Client: Which surface does the binder cover? The target is an Arc family DNA-binding protein from Acinetobacter: MSDEVQFNLRIPAELKLRIAEVAKTNSRSINAEAQLRLEQSFENTKSYSEEEFEKAVNTFLEGFFTASVQACQMSIDQLHAQHGDNLIGDQKLYLEATKLMQSQYKRYLDKLPMFKKKPT

The starting design is a 93-residue minibinder: SIAKRVAKVLERMVRLLARQNGLSEEEVKSAKKSGKKFVKMVTKLEKKAKKEGKEETVRFMERVLHVLERIADMLEEMLAQFRRLIRRRRRRR

Backbone model:
């Protein structure tokens, strides 16, 4: 490719150091990093990739199911604190239903991350 | 649109979470704030993908949305069964 041109800028030294650091982290030249960022700056909004979408979805679901499991556990703990371990009647029905809900939330949590490989 | 459907699914899921007892007002508020950020991201991505003709990206987003809708449906049915168990006991009196 021979359509590239030289484009000289004067920028704060701190900004050059930041670009150099990010370029090193991303295993590419300062020029390649700067070019990528300039290209991105002409977008109307910050662009999102399929990877960023997947990450956001999985982060949300992980938080949601974790909070749901914790809420179920709080209800279980409160029930036992109030009535002990020998529950009967309506309280036992509530306990068992809450445990079933919690197990379903745990099952969904175990399926994460969806749509991408698990790193373990 | 995908963005509107995502917003509806997240609202459903937040409501289900709030009905669980044990979430503070701050936790509910935080979940709603995170949901708004996610909807904004989906809106921008959907608009860009359609403008650029990236049909694979749109189809992927639709598949993810379908899974989210099924999860919300299953959770809603689970809560309905829980409420029926509680209501049936009270009616026997």
């Amino acid at each position: 490719m021979s359509d590239e041109v030289q484009f000289n800028l004067r920028i704060p030294a701190e900004l050059k150091l930041r670009i150099a650091e990010v370029a090193k982290t991303n295993s590419r030249s300062i020029n390649a990093e700067a070019q990528l960022r300039l290209e991105q700056s002409f977008e109307n909004t910050k662009s999102y990739s399929e990877e960023e979408f997947e990450k956001a979805v999985n982060t949300f679901l992980e938080g949601f199911f974790t909070a749901s499991v914790q809420a179920c556990q709080m209800s279980i703990d409160q029930l036992h604190a109030q009535h002990g371990d020998n529950l009967i009647g309506d309280q036992k029905l509530y306990l068992e239903a809450t445990k079933l809900m919690q197990s379903q939330y745990k099952r969904y949590l175990d399926k994460l991350p969806m749509f991408k490989k698990k790193p373990t | 649109s995908i963005a509107k459907r995502v917003a509806k699914v997240l609202e459903r899921m937040v409501r289900l979470l709030a009905r669980q007892n044990g979430l503070s007002e701050e936790e509910v508020k935080s979940a709603k704030k995170s949901g708004k950020k996610f909807v904004k991201m989906v809106t921008k991505l959907e608009k860009k993908a359609k403008k650029e003709g990236k049909e694979e990206t749109v189809r992927f987003m639709e598949r993810v949305l379908h899974v989210l809708e099924r999860i919300a449906d299953m959770l809603e049915e689970m809560l309905a069964q829980f409420r029926r168990l509680i209501r049936r006991r009270r009616r026997r009196r």

Consultant: It covers a largely helical, hydrophobic stretch, from target E50 and F53 through F60 and F64 to Y94, Y105 and F115. All structures and outcomes here are computed, with no affinity measurements behind them. Each variant is compared with the reference, the best design so far.

Client: Briefly, what is the expected effect of Q20->R, F82->D and R89->K in the binder?

Consultant: They are expected to diminish binding greatly, and are not kept. Binder Q20 originally hydrogen-bonds to target Y105, F82 rests against target Y94, A97 and M101, and R89 meets target L93. The variant has no reliable pose. Putting aspartate's charge into that nonpolar patch is a plausible cause, but no substitution is isolated.

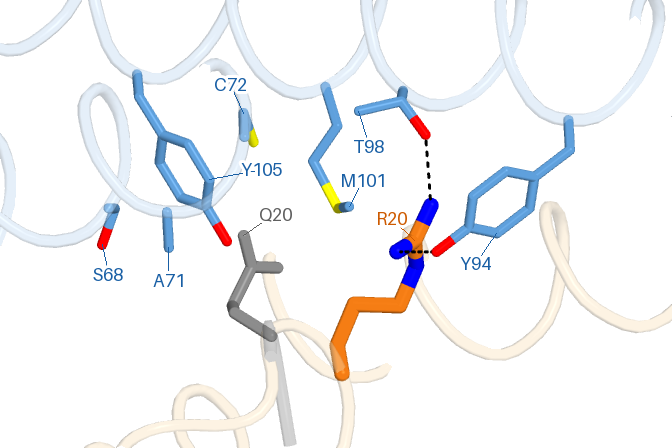
Binder Q20->R, with the old side chain gray, the new one orange and target residues, including S68, M101 and Y105, blue. Here and below, any dashes link polar atoms that lie close in one sampled model; the discussion ignores those that don't recur across predictions.

Client: What's the binding verdict on G22->K?

Consultant: Indifferent: no real change is predicted, so the reference stands. This loop glycine only grazes target M74, and lysine finds no lasting partner. Nearby, binder Q20 picks up target M101 and binder N21 target A71, without evident benefit.

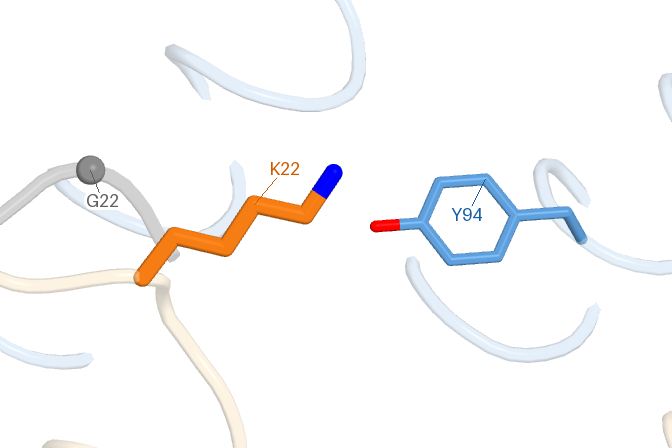
G22->K near target Y94, with the old binder overlaid on the new pose.

Client: Would V67->L be worth keeping?

Consultant: Not especially; predicted binding barely changes, and valine stays. The longer side chain, in binder helix 3, trades target F115 for M114, apparently one nonpolar contact for an equivalent one.

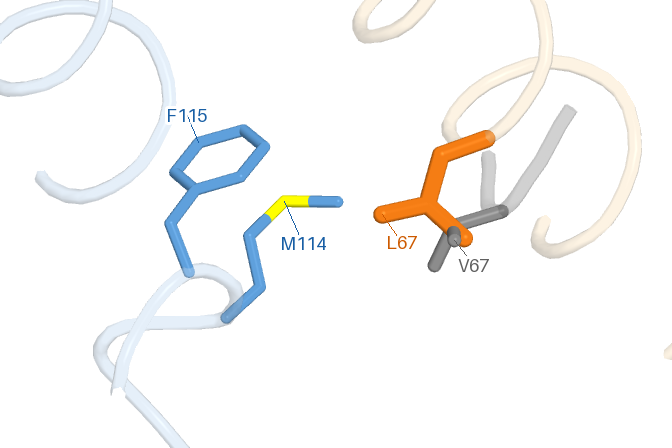
V67->L beside target M114 and F115.

Client: What happens to binding in the F60->Y variant?

Consultant: It is predicted to go up, and this becomes the reference. In binder helix 3, phenylalanine lies against target E50, F53, E54 and F115. Tyrosine lies against target K46 and E50 and hydrogen-bonds to E54, so its hydroxyl probably suits this charged edge. Binder T57 also gains a hydrogen bond to target S47, while binder F38 reaches target F60 and binder L45 target E52.

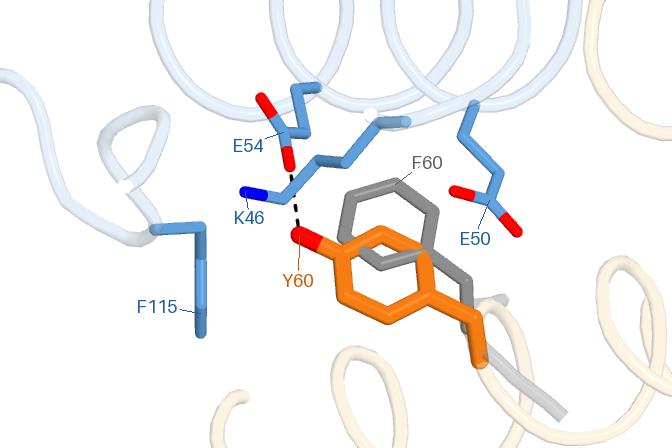
F60->Y among target K46, E50, E54 and F115, with the old binder overlaid on the new pose.

Client: Does R89->Y hurt or help?

Consultant: Neither, by prediction, so it is not adopted. Both side chains lean on target L93 from the binder's tail. A salt bridge appears between binder R93 and target D90, but seems to add little.

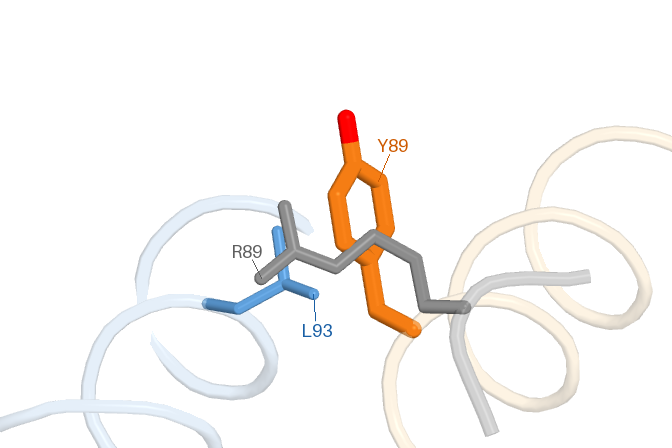
R89->Y beside target L93, with the old binder overlaid on the new pose.

Client: Which way does K48->Q shift affinity?

Consultant: Downward, in the prediction, so lysine stays. It sits in binder helix 2 and only brushes target S49, while glutamine has no steady partner. Losing a positive charge near an acidic stretch of the target might matter, but the contacts don't explain the drop.

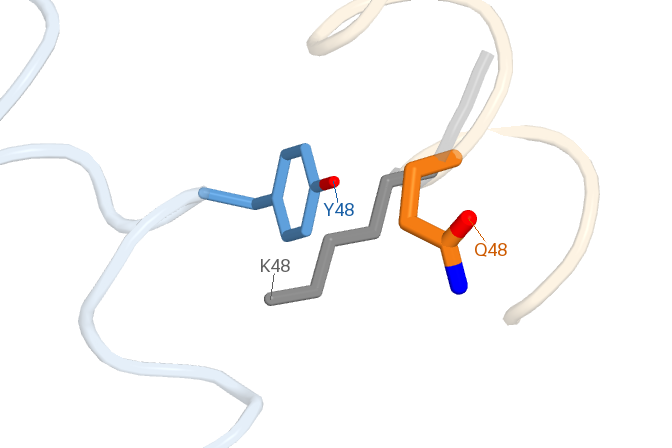
K48->Q near target Y48, with the old binder overlaid on the new pose.

Client: In short, what should I expect from E52->Y?

Consultant: It is expected to diminish binding, and is dropped. The glutamate in binder helix 2 hardly reaches target V22 and R37. Tyrosine packs against target L36 and Q40 and hydrogen-bonds to E43, with a backbone hydrogen bond to R28. Meanwhile binder F38, L45 and T57 lose target F60, E52 and S47, respectively. The new contacts may come at the cost of the fit at the main site.

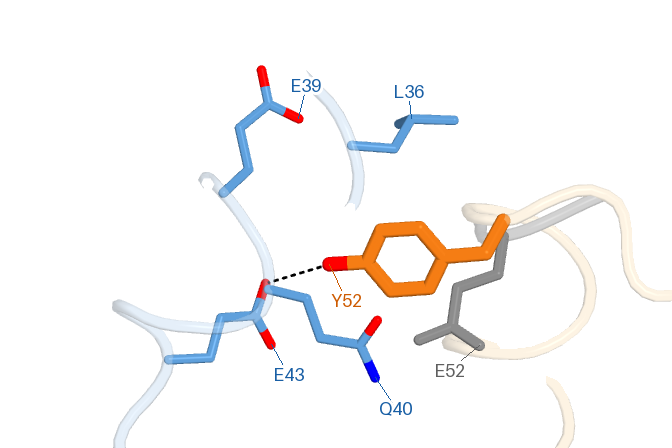
E52->Y among target L36, E39, Q40 and E43, with the old binder overlaid on the new pose.

Client: What's the verdict on L23->F, Y60->V and R89->M?

Consultant: Unfavorable: much weaker predicted binding, so the reference stands. Binder F23 adds target A67 and S68 to leucine's contact with A71, and binder M89 adds target D90 and Y94 to L93. Binder V60, however, keeps only target E50, losing K46 and the hydrogen bond to E54. I suspect that loss, though the substitutions come together.

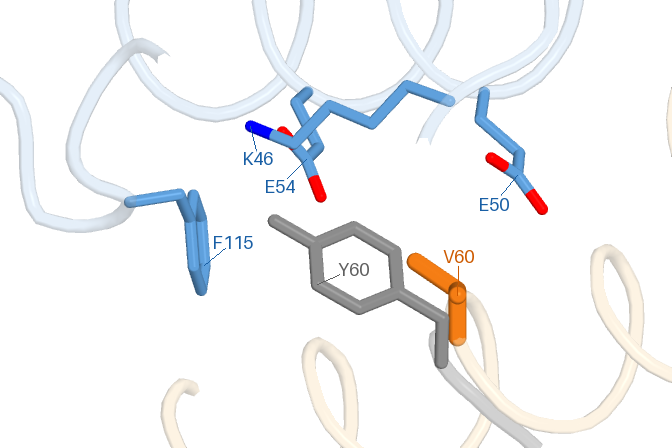
Y60->V among target K46, E50, E54 and F115.

Client: Would L45->P, M61->H and L68->S be worth adopting?

Consultant: No, predicted binding declines sharply. In the reference, binder L45 and M61 both contact target F53, and binder L68 covers target V57 and L61. The variant cannot be placed with confidence. Proline can break helix 2, while histidine and serine make helix 3's contact face more polar; any could contribute.

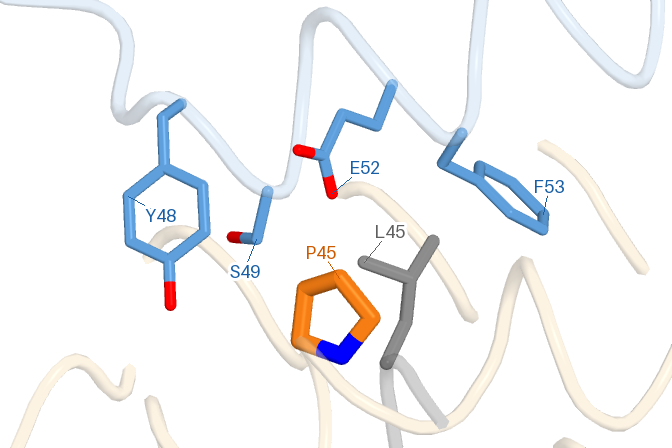
L45->P beside target Y48, S49, E52 and F53.

Client: What happens with L68->M, I71->V and M78->V?

Consultant: Predicted binding goes far down, and none is kept. These helix 3 residues normally meet the target: L68 at V57 and L61, I71 at M114, and M78 at M101, Q104 and Y105. No dependable pose emerges. All stay hydrophobic, so reach and shape probably matter too, valine being shorter than either residue it replaces.

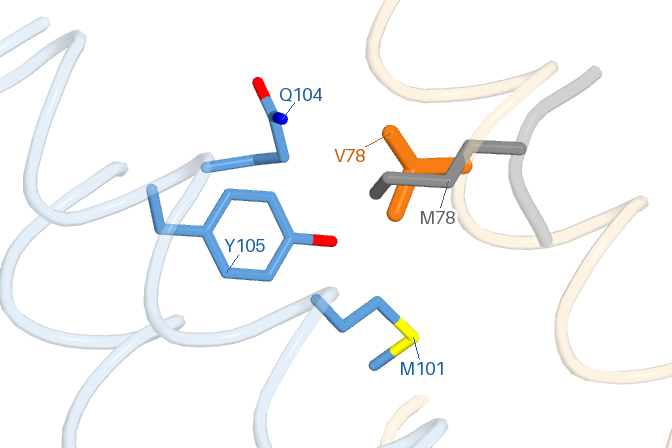
M78->V beside target M101, Q104 and Y105.

Client: Do Q20->L, K48->Q and Y60->F hurt or help?

Consultant: They hurt badly in the prediction, and are set aside. Binder L20 gives up the hydrogen bond to target Y105 and touches M101, Q48 has no stable partner, and F60 loses the hydrogen bond to target E54. K48->Q is already unfavorable alone and Y60->F reverses a gain, so leucine need not be responsible.

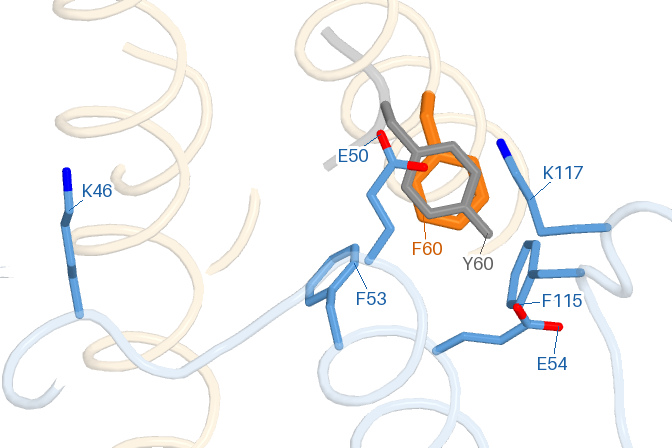
Y60->F among target residues including E50, F53, E54 and F115.

Client: In which direction does E56->V move affinity?

Consultant: Downward; affinity is predicted to drop, so glutamate remains. Either side chain in binder helix 3 scarcely meets target E50, leaving the result unexplained by contacts. Valine's poorer helix-forming tendency is one possibility.

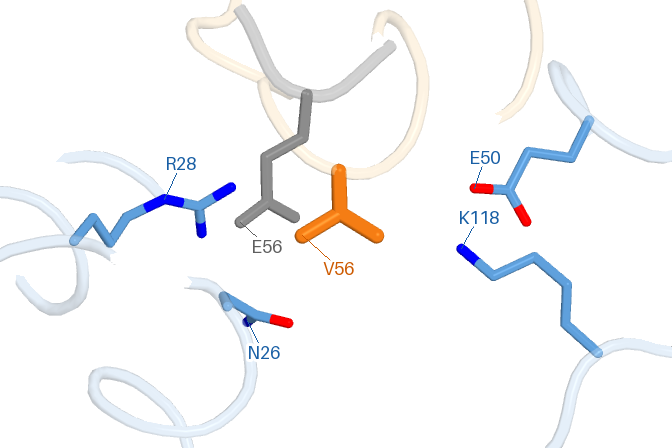
E56->V near target N26, R28, E50 and K118.

Client: What is the expected effect of Q20->L, G53->A and L85->Q?

Consultant: They are expected to diminish binding, and the reference stands. Binder L20 again exchanges target Y105 for M101. Loop residue 53 loses its faint contact with target R37, and Q85 in helix 3 pulls away from target L93. Binder Y60 also loses its hydrogen bond to target E54, and binder L75 its contact with target Y105. The cost cannot be assigned to one substitution.

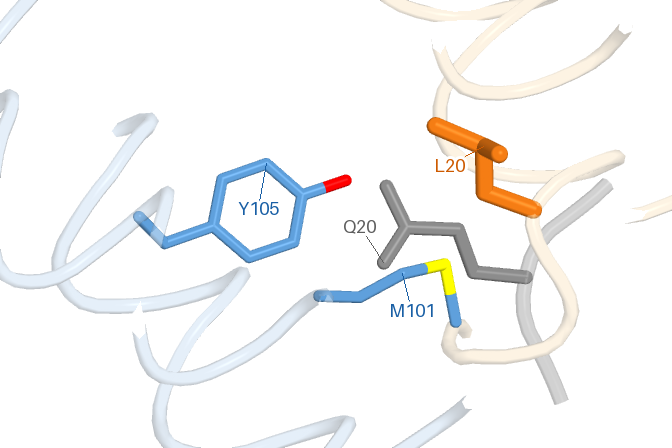
Q20->L beside target M101 and Y105, with the old binder overlaid on the new pose.

Client: What's the verdict on Q20->L, F38->L and V42->A?

Consultant: Favorable: stronger predicted binding, and all three enter the reference. Binder L20 forgoes the hydrogen bond but now nestles among target S68, A71, M101 and Y105. In helix 2, L38 keeps target A56 and V57 while swapping F60 for F53, and A42 retains target F53. Binder M41 gains target Y48 and E52. Smaller side chains may let helix 2 settle differently and leucine fit more fully, but the credit belongs to the set.

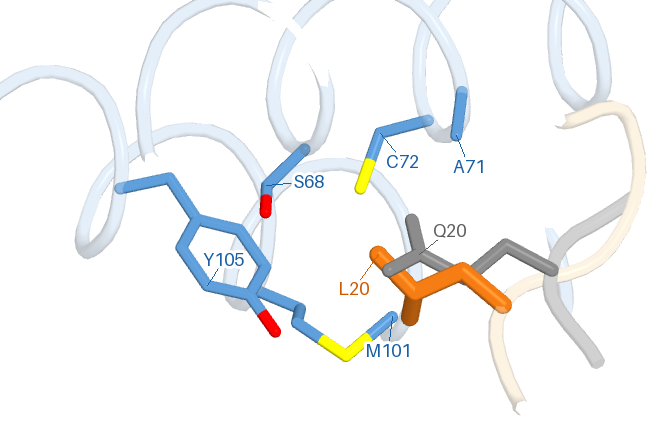
Q20->L among target S68, A71, C72, M101 and Y105.

Client: Would N21->P, F82->Y and I86->V be worth keeping?

Consultant: No, predicted binding declines. In the binder's loop, N21 hydrogen-bonds to target Y94, whereas P21 makes a backbone hydrogen bond to target S75. In helix 3, Y82 keeps target A97 and M101 but loses Y94, which V86 still touches. A looser hold on Y94, or a stiffer loop, could be responsible.

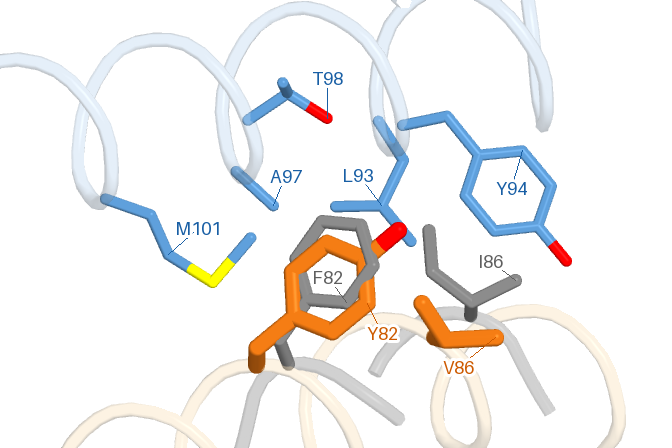
F82->Y and I86->V beside target L93, Y94, A97, T98 and M101.

Client: What happens to binding in the A31->V variant?

Consultant: It is predicted to go up, making this the reference. Alanine in binder helix 2 only skims target F60, while valine packs against both F60 and F64, probably filling a gap beside their rings. The gain comes even though binder N21 loses its hydrogen bond to target Y94.

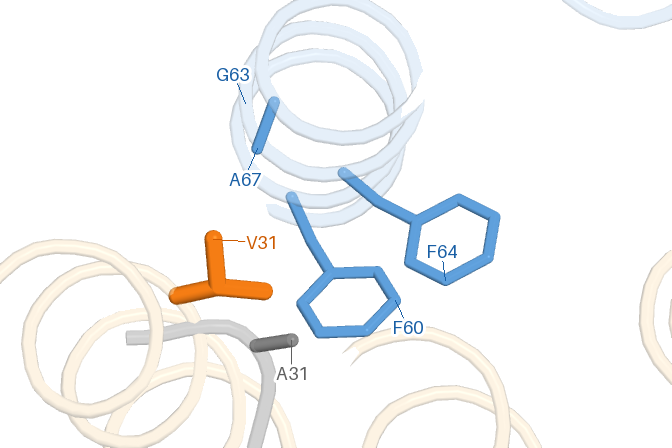
A31->V beside target F60, G63, F64 and A67.

Client: Does I86->V alone hurt or help?

Consultant: Neither, as predicted, so isoleucine stays. Both contact target Y94, and the extra carbon seems dispensable. This suggests the earlier three-way loss owes more to N21->P or F82->Y, although the reference differs.

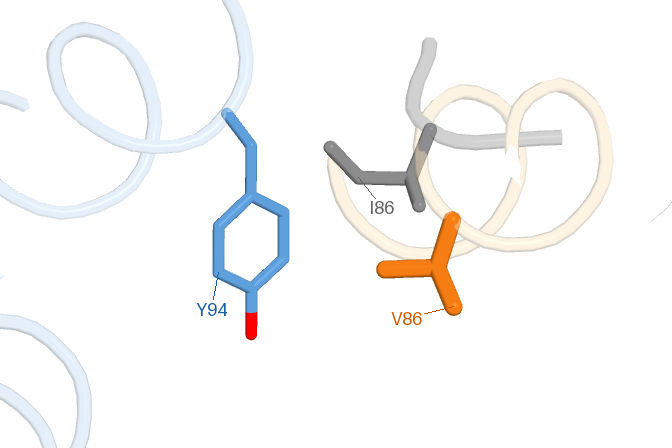
I86->V beside target Y94.

Client: Which design is best overall?

Consultant: The one carrying Q20->L, A31->V, F38->L, V42->A and F60->Y. Its modelled interface is confident, and it is predicted to bind far better than the start: SIAKRVAKVLERMVRLLARLNGLSEEEVKSVKKSGKKLVKMATKLEKKAKKEGKEETVRYMERVLHVLERIADMLEEMLAQFRRLIRRRRRRR

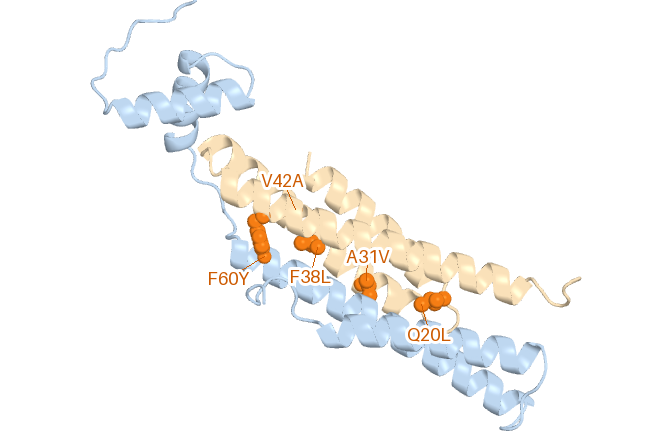
The final complex, with the target pale blue, the binder pale orange and side chains that differ from the start as orange spheres.

Client: So what does this target want from a binder?

Consultant: The predictions favor a long, closely fitted hydrophobic face. Binder L10, M13, L17 and V31 cover target F60 and F64. Binder L38, A42, L45, M61 and V64 surround target F53, and binder L68 meets target L61. Further along, binder L20, L75, M78 and F82 cover the patch formed by target Y94, M101 and Y105. At the charged edge, they favor binder Y60 and T57, hydrogen-bonding to target E54 and E50, and retaining binder K48 and E56 despite their sparse contacts. Binder positions 22, 67, 86 and 89 tolerate the single substitutions tried.

They disfavor tyrosine at binder 52 and, on the evidence of combined substitutions, charged or polar residues on the hydrophobic face, proline in helix 2 and shortening binder I71 and M78 to valine.